User: The target is an AlpA family phage regulatory protein from Yersiniaceae.

Target sequence: MRHENTTHGSLPAAGFVRQKALMPCLPFSPATLWRRVSAGTFPKPVKISTRITAWKVDEIWEWIESQQHH

Starting binder: QRLRPATAAERREADELVGAVMEVAWRIGPDQPSAKRLIEALMAAPDVIEAAQAFVGIYRSDSAEIRRDFGENSGEILALLARLEPLVERLQQ

Computed backbone of the complex, before any changes:
Amino acid sequence: MRHENTTHGSLPAAGFVRQKALMPCLPFSPATLWRRVSAGTFPKPVKISTRITAWKVDEIWEWIESQQHH
Amino acid sequence: QRLRPATAAERREADELVGAVMEVAWRIGPDQPSAKRLIEALMAAPDVIEAAQAFVGIYRSDSAEIRRDFGENSGEILALLARLEPLVERLQQ
């Protein structure tokens, strides 16, 4: 699945995104984000260090595509 | 304890801050005992205001406990607590 023309807010094409940059691209609040992560209904972030947690952008795009069946 | 209804602005602030607390817990690791305890407490709360109460109740501005539980992330947790504690206090009757 390509997504070079599928832009949702400011998500980069590849790499990692931290929560602050991710939130404008999502239809829910920070607390809801973490509820979904904890429940397994949103991609789990990766721990880059004890101070840095980020999401793999590819996994966010995959999640967005999976929601199109709602 | 008894809380008055939060305004929309208060709910938005609490949501942002509770989300930030959850982010720190996930950075430490959801399998680590302190992060797991906090995530479970926040998930059990029915809304963001009760989640804020739970976080404040666990730590009560105890900097030694925060340093033990969060290590190098403790400064961020202390800052979040400093914002959440007054919010929860303002809602109490």

Every effect on binding described here, like every structure, is computed rather than measured.

What happens with D to S at position 15 of the binder?

Reply: D15, in helix 1, hydrogen-bonds to target S29 and the A31 backbone, and rests against A31. The change is predicted to weaken binding. Serine keeps the hydrogen bonds but loses the packing, and binder E23 and W26 lose contact with target W34 and S38 respectively, suggesting a looser fit along the helix.

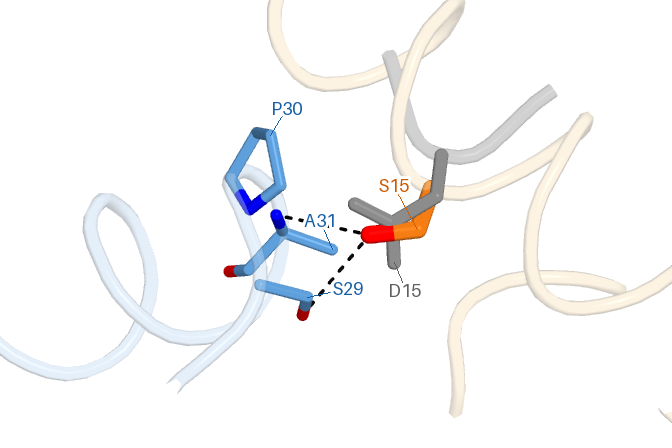
D to S at position 15, with the old side chain gray, the new one orange, and target S29, P30 and A31 blue. These views use one predicted model apiece and draw its polar contacts as dashes; the description keeps to bonds found in a majority of the models.

User: And I to V at position 28?

Reply: I28, in helix 1, only grazes target K47. Predicted binding is about the same, and the working design keeps isoleucine. Valine grazes K47 too, so the missing methyl group probably matters little.

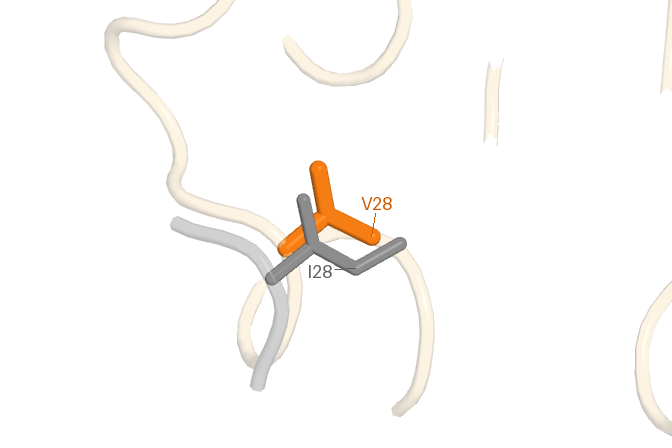
I to V at position 28.

User: What about W to M at position 26?

Reply: W26, in helix 1, lies against target W34, V37, S38 and K44 and hydrogen-bonds to S38. The variant is predicted to bind far more weakly, with no reliable bound structure. Methionine probably cannot replace the broad aromatic surface.

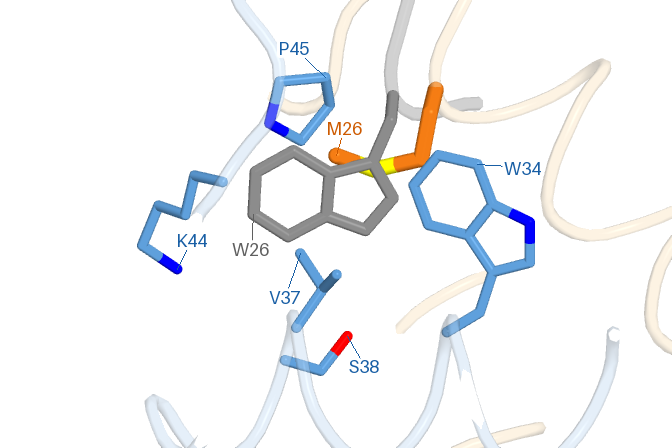
W to M at position 26, with target W34, V37, S38 and K44.

User: What does I to P at position 28 do?

Reply: I28 has just its glancing contact with target K47. This variant underperforms in silico. That contact persists, but binder W26 loses its hydrogen bond to target S38, perhaps because proline distorts the helix.

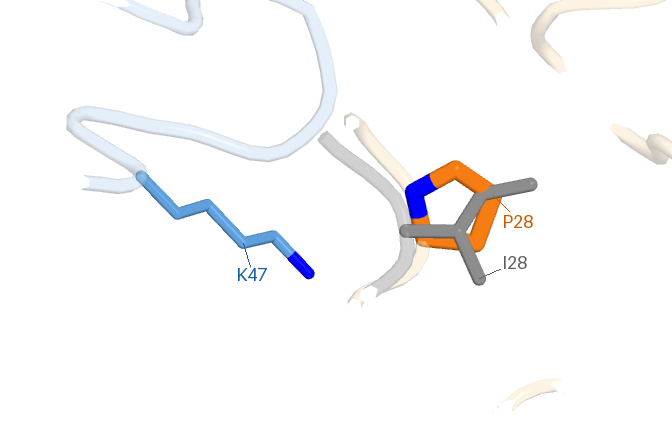
I to P at position 28, with target K47.

User: And M to R at position 22?

Reply: M22, in helix 1, sits against target W34. Predicted binding is much weaker, and the binder's placement becomes uncertain. A charged group is probably hard to bury beside that ring.

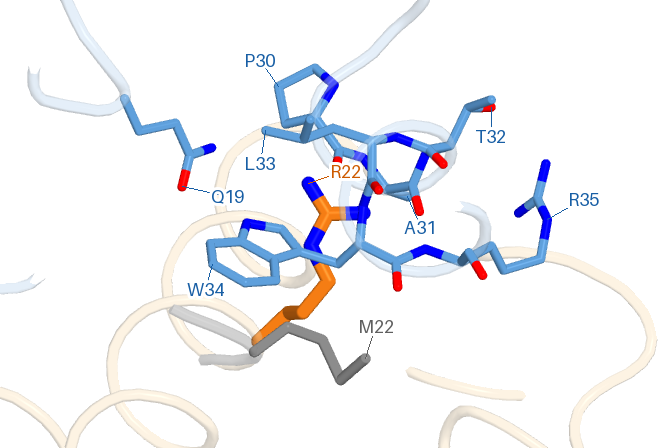
M to R at position 22, overlaid on the earlier pose, with target residues including P30, A31 and W34.

User: How about D to E at position 15 with E to D at position 23?

Reply: D15 holds target S29 and A31, while E23, also in helix 1, leans on target W34. Together the changes are predicted to diminish binding sharply. No dependable structure emerges; glutamate may be too long at position 15, but neither change is isolated.

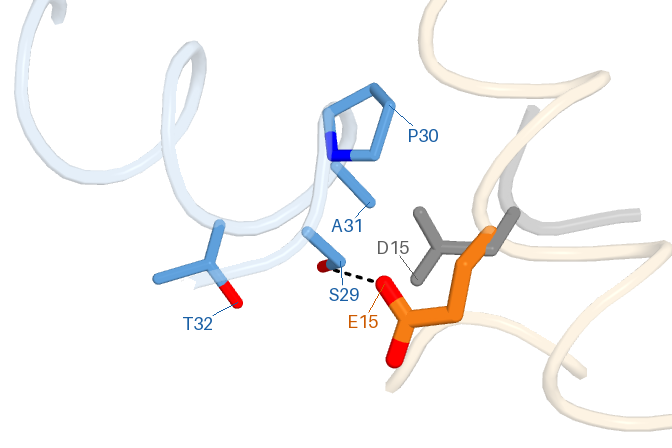
D to E at position 15, with target S29, P30, A31 and T32.

User: And D to G at position 15 with E to M at position 23?

Reply: The same contacts with target S29, A31 and W34 are at stake. Predicted binding is essentially unchanged, and neither change is kept. G15 makes a backbone hydrogen bond with target A31, M23 covers target W34, and binder V18 gains packing against A31, which may offset the lost aspartate.

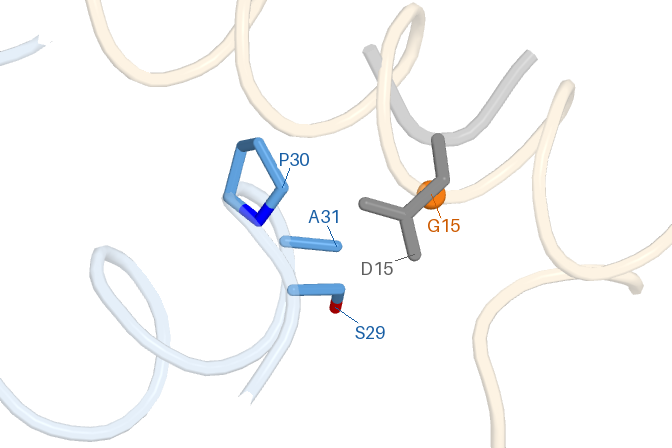
D to G at position 15, with target S29, P30 and A31.

User: What about D to Y at position 15 with M to D at position 43?

Reply: D15 bonds to target S29 and A31; M43, in helix 2, rests on target R35 and S38. The pair greatly underperforms in silico and yields no trustworthy pose. The bulky ring, the new charge or both could be responsible.

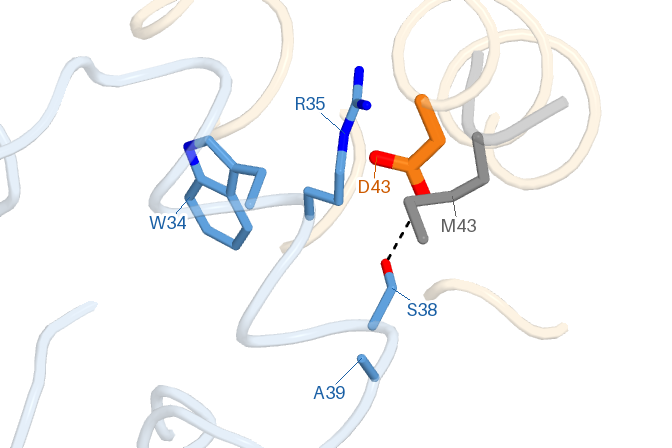
M to D at position 43, with target W34, R35, S38 and A39.

User: And I to R at position 39?

Reply: I39, in helix 2, only brushes target S38. Arginine is predicted to weaken binding severely, leaving the complex ill defined. So slight a contact does not explain this; isoleucine may support the binder's own fold.

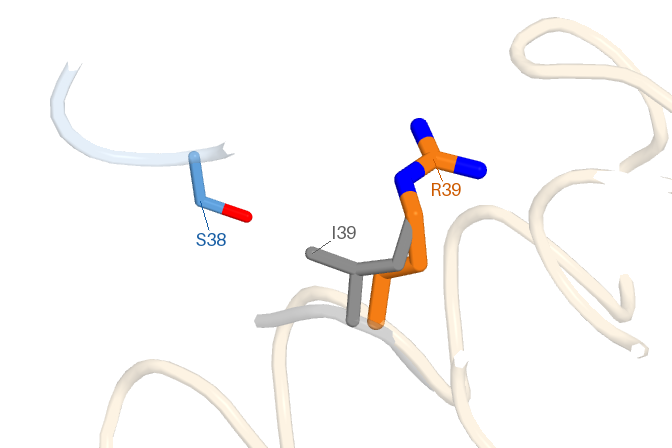
I to R at position 39, with target S38.

User: How does a trial of V to A at position 24 with M to A at position 43 fare?

Reply: V24, in helix 1, has no consistent target contact, while M43 meets target R35 and S38. The variant is predicted to bind more weakly. A43 scarcely reaches them, and binder W26 loses target S38. Binder V48 replaces D15 in packing against target A31. Either smaller side chain could shift the fit.

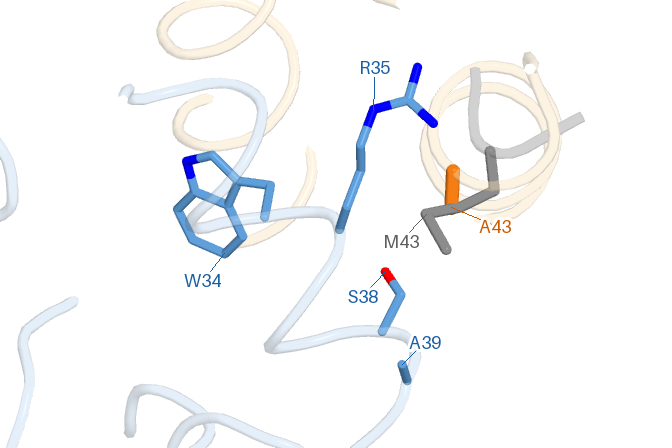
M to A at position 43, with target W34, R35, S38 and A39.

User: And A to G at position 20 with E to D at position 23?

Reply: A20, in helix 1, makes no lasting target contact, and E23 lies on target W34. The pair is predicted to strengthen binding and enters the working design. G20 skims target Q19, and D23 lightly touches target R18, Q19, W34 and T53, although binder W26 loses target S38. Smaller residues may let the helix settle closer, but neither earns the credit alone.

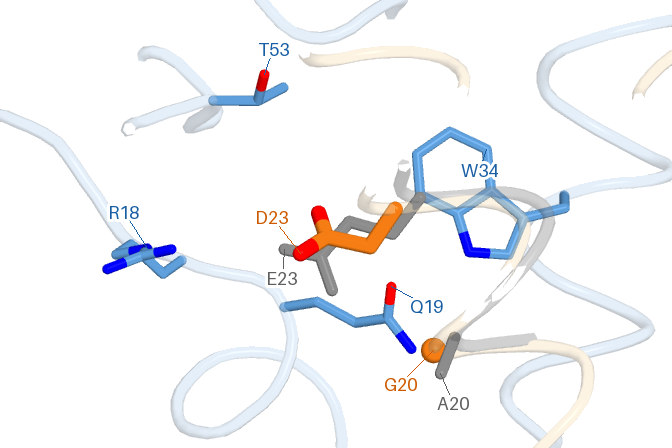
E to D at position 23 and A to G at position 20, with target R18, Q19, W34 and T53.

User: What about M to H at position 43?

Reply: M43 now contacts target W34, R35 and S38, and its backbone hydrogen-bonds to R35. The variant is predicted to bind more tightly and becomes the working design. H43 has no stable target contact, but binder D23 gains a salt bridge to target R18, binder L42 meets target W34, and binder D15 shifts its packing from target A31 to P30. Contacts with target P45 and K47 lapse. The benefit seems to come indirectly, from this rearrangement.

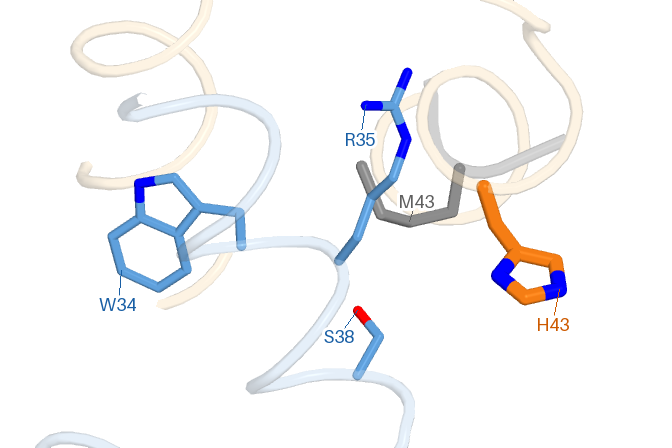
M to H at position 43, with target W34, R35 and S38.

User: And F to L at position 55?

Reply: F55, in helix 3, has no regular contact with the target. Leucine is predicted to boost binding and is carried forward. It stays off the interface too, but binder L42 gains packing against target A31, possibly through repacking within the binder.

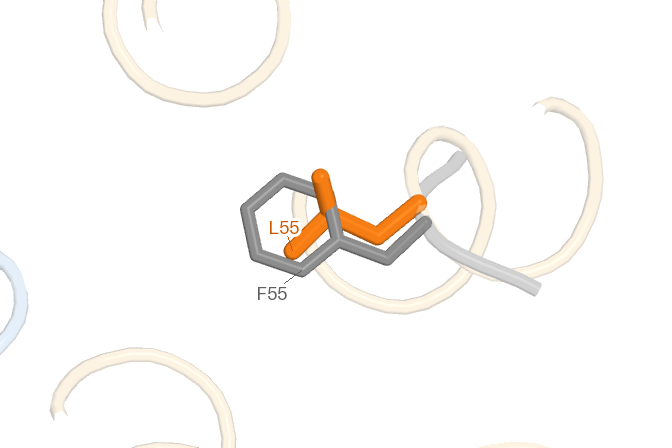
F to L at position 55.

User: What does G to L at position 19 do?

Reply: The backbone of G19, in helix 1, hydrogen-bonds to target Q19 and W34. Predicted binding is far weaker, with no convincing pose. Such a close approach probably leaves no room for leucine.

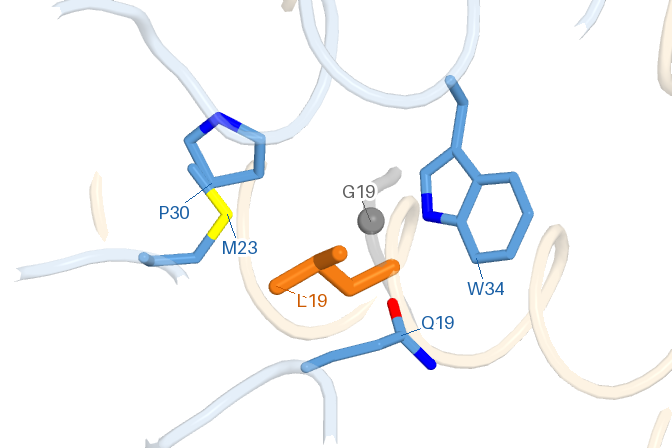
G to L at position 19, with target Q19, M23, P30 and W34.

User: And P to E at position 46?

Reply: P46, in a loop, just reaches target R35. The change is predicted to diminish binding. Glutamate forms no salt bridge there, though binder H43 gains a hydrogen bond to target S38. Proline's rigidity may help shape the loop.

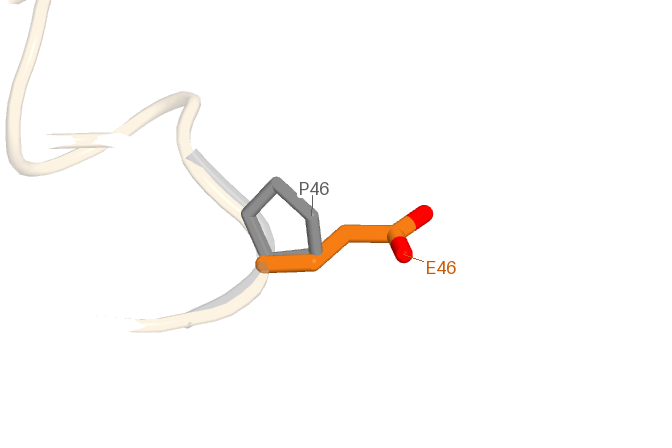
P to E at position 46.

User: How about L to E at position 42?

Reply: L42, in helix 2, nestles against target A31, W34 and R35, with a backbone hydrogen bond to R35. The variant is predicted to bind much more weakly and cannot be placed reliably. Burying a carboxylate probably costs more than nearby R35 can repay.

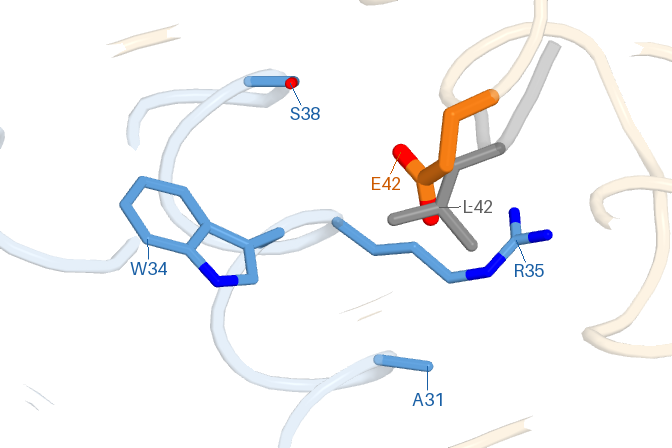
L to E at position 42, with target A31, W34, R35 and S38.

User: And N to M at position 73?

Reply: N73, in helix 4, hydrogen-bonds to the backbone of target T50. Methionine is predicted to weaken binding greatly. That bond disappears, as do those from binder E72 to target T50 and binder G19 to target W34, although binder H43 gains packing on target S38 and A39. The amide likely anchors this edge of the interface.

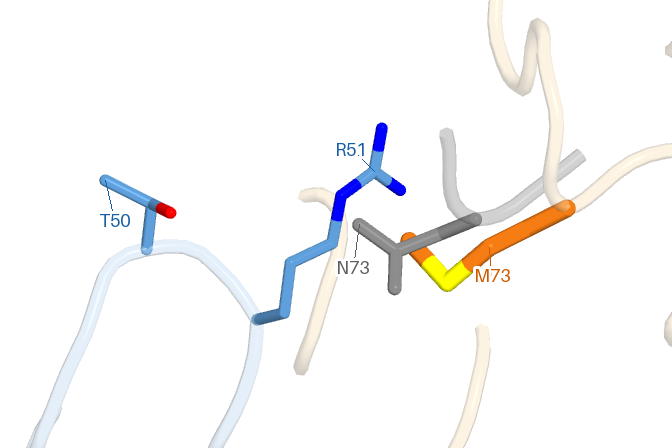
N to M at position 73, with target T50 and R51.

User: What about R to Y at position 27?

Reply: R27, in helix 1, lies along target R51 and hydrogen-bonds to its backbone, close to the like charge of target R18. The variant underperforms in silico. Tyrosine engages target K47, S49 and R51, and binder D23 and V24 also reach R51. However, binder G19 loses its bond to target W34, and binder E72 its bond to target T50 and packing on R51. These losses may outweigh the gains.

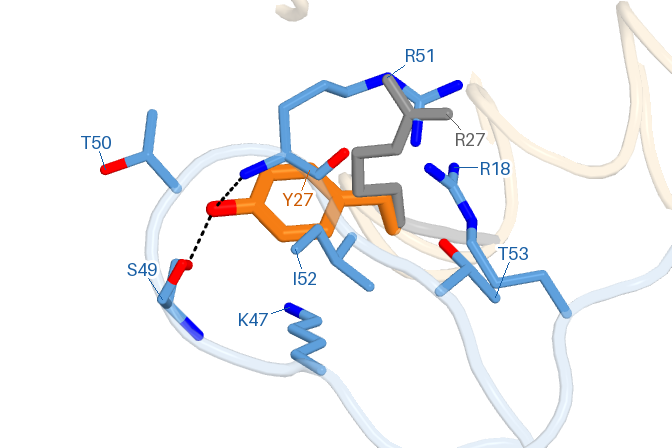
R to Y at position 27, with target residues including R18, K47, S49, T50 and R51.

User: Which design is best overall?

Reply: It combines A to G at position 20, E to D at position 23, M to H at position 43 and F to L at position 55. It is predicted to bind far more tightly than the start, with a confidently modelled interface.

Final binder: QRLRPATAAERREADELVGGVMDVAWRIGPDQPSAKRLIEALHAAPDVIEAAQALVGIYRSDSAEIRRDFGENSGEILALLARLEPLVERLQQ

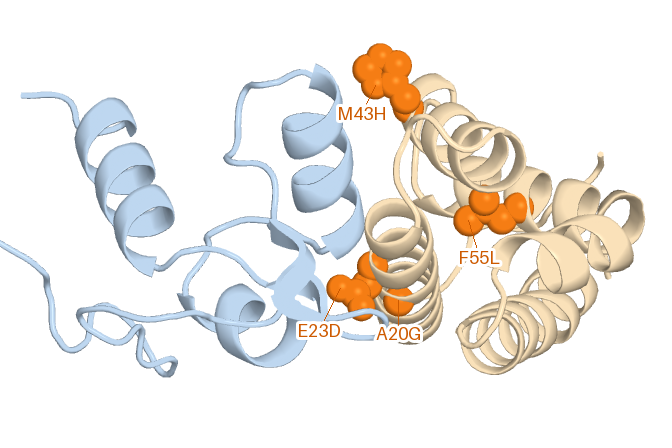
The final complex, with the target pale blue, the binder pale orange and the side chains that differ from the start as orange spheres.

User: What does this target want from a binder?

Reply: The predictions favor hydrophobic packing around target W34, supplied by binder M22, aromatic W26 and L42, with tiny G19 allowing a close approach. Around that center they favor polar partners: binder D15 for target S29 and A31, acidic binder D23 for target R18, and binder R27, E72 and N73 for the target's T50 and R51 loop. The backbones of binder L42, A45 and D47 hold target R35, while binder H43 and L55 appear to help indirectly.

In the binder, they disfavor charged replacements at positions 22, 39 and 42, bulk at 19, proline at 28, and giving up the ring at 26, the proline at 46 or the amide at 73.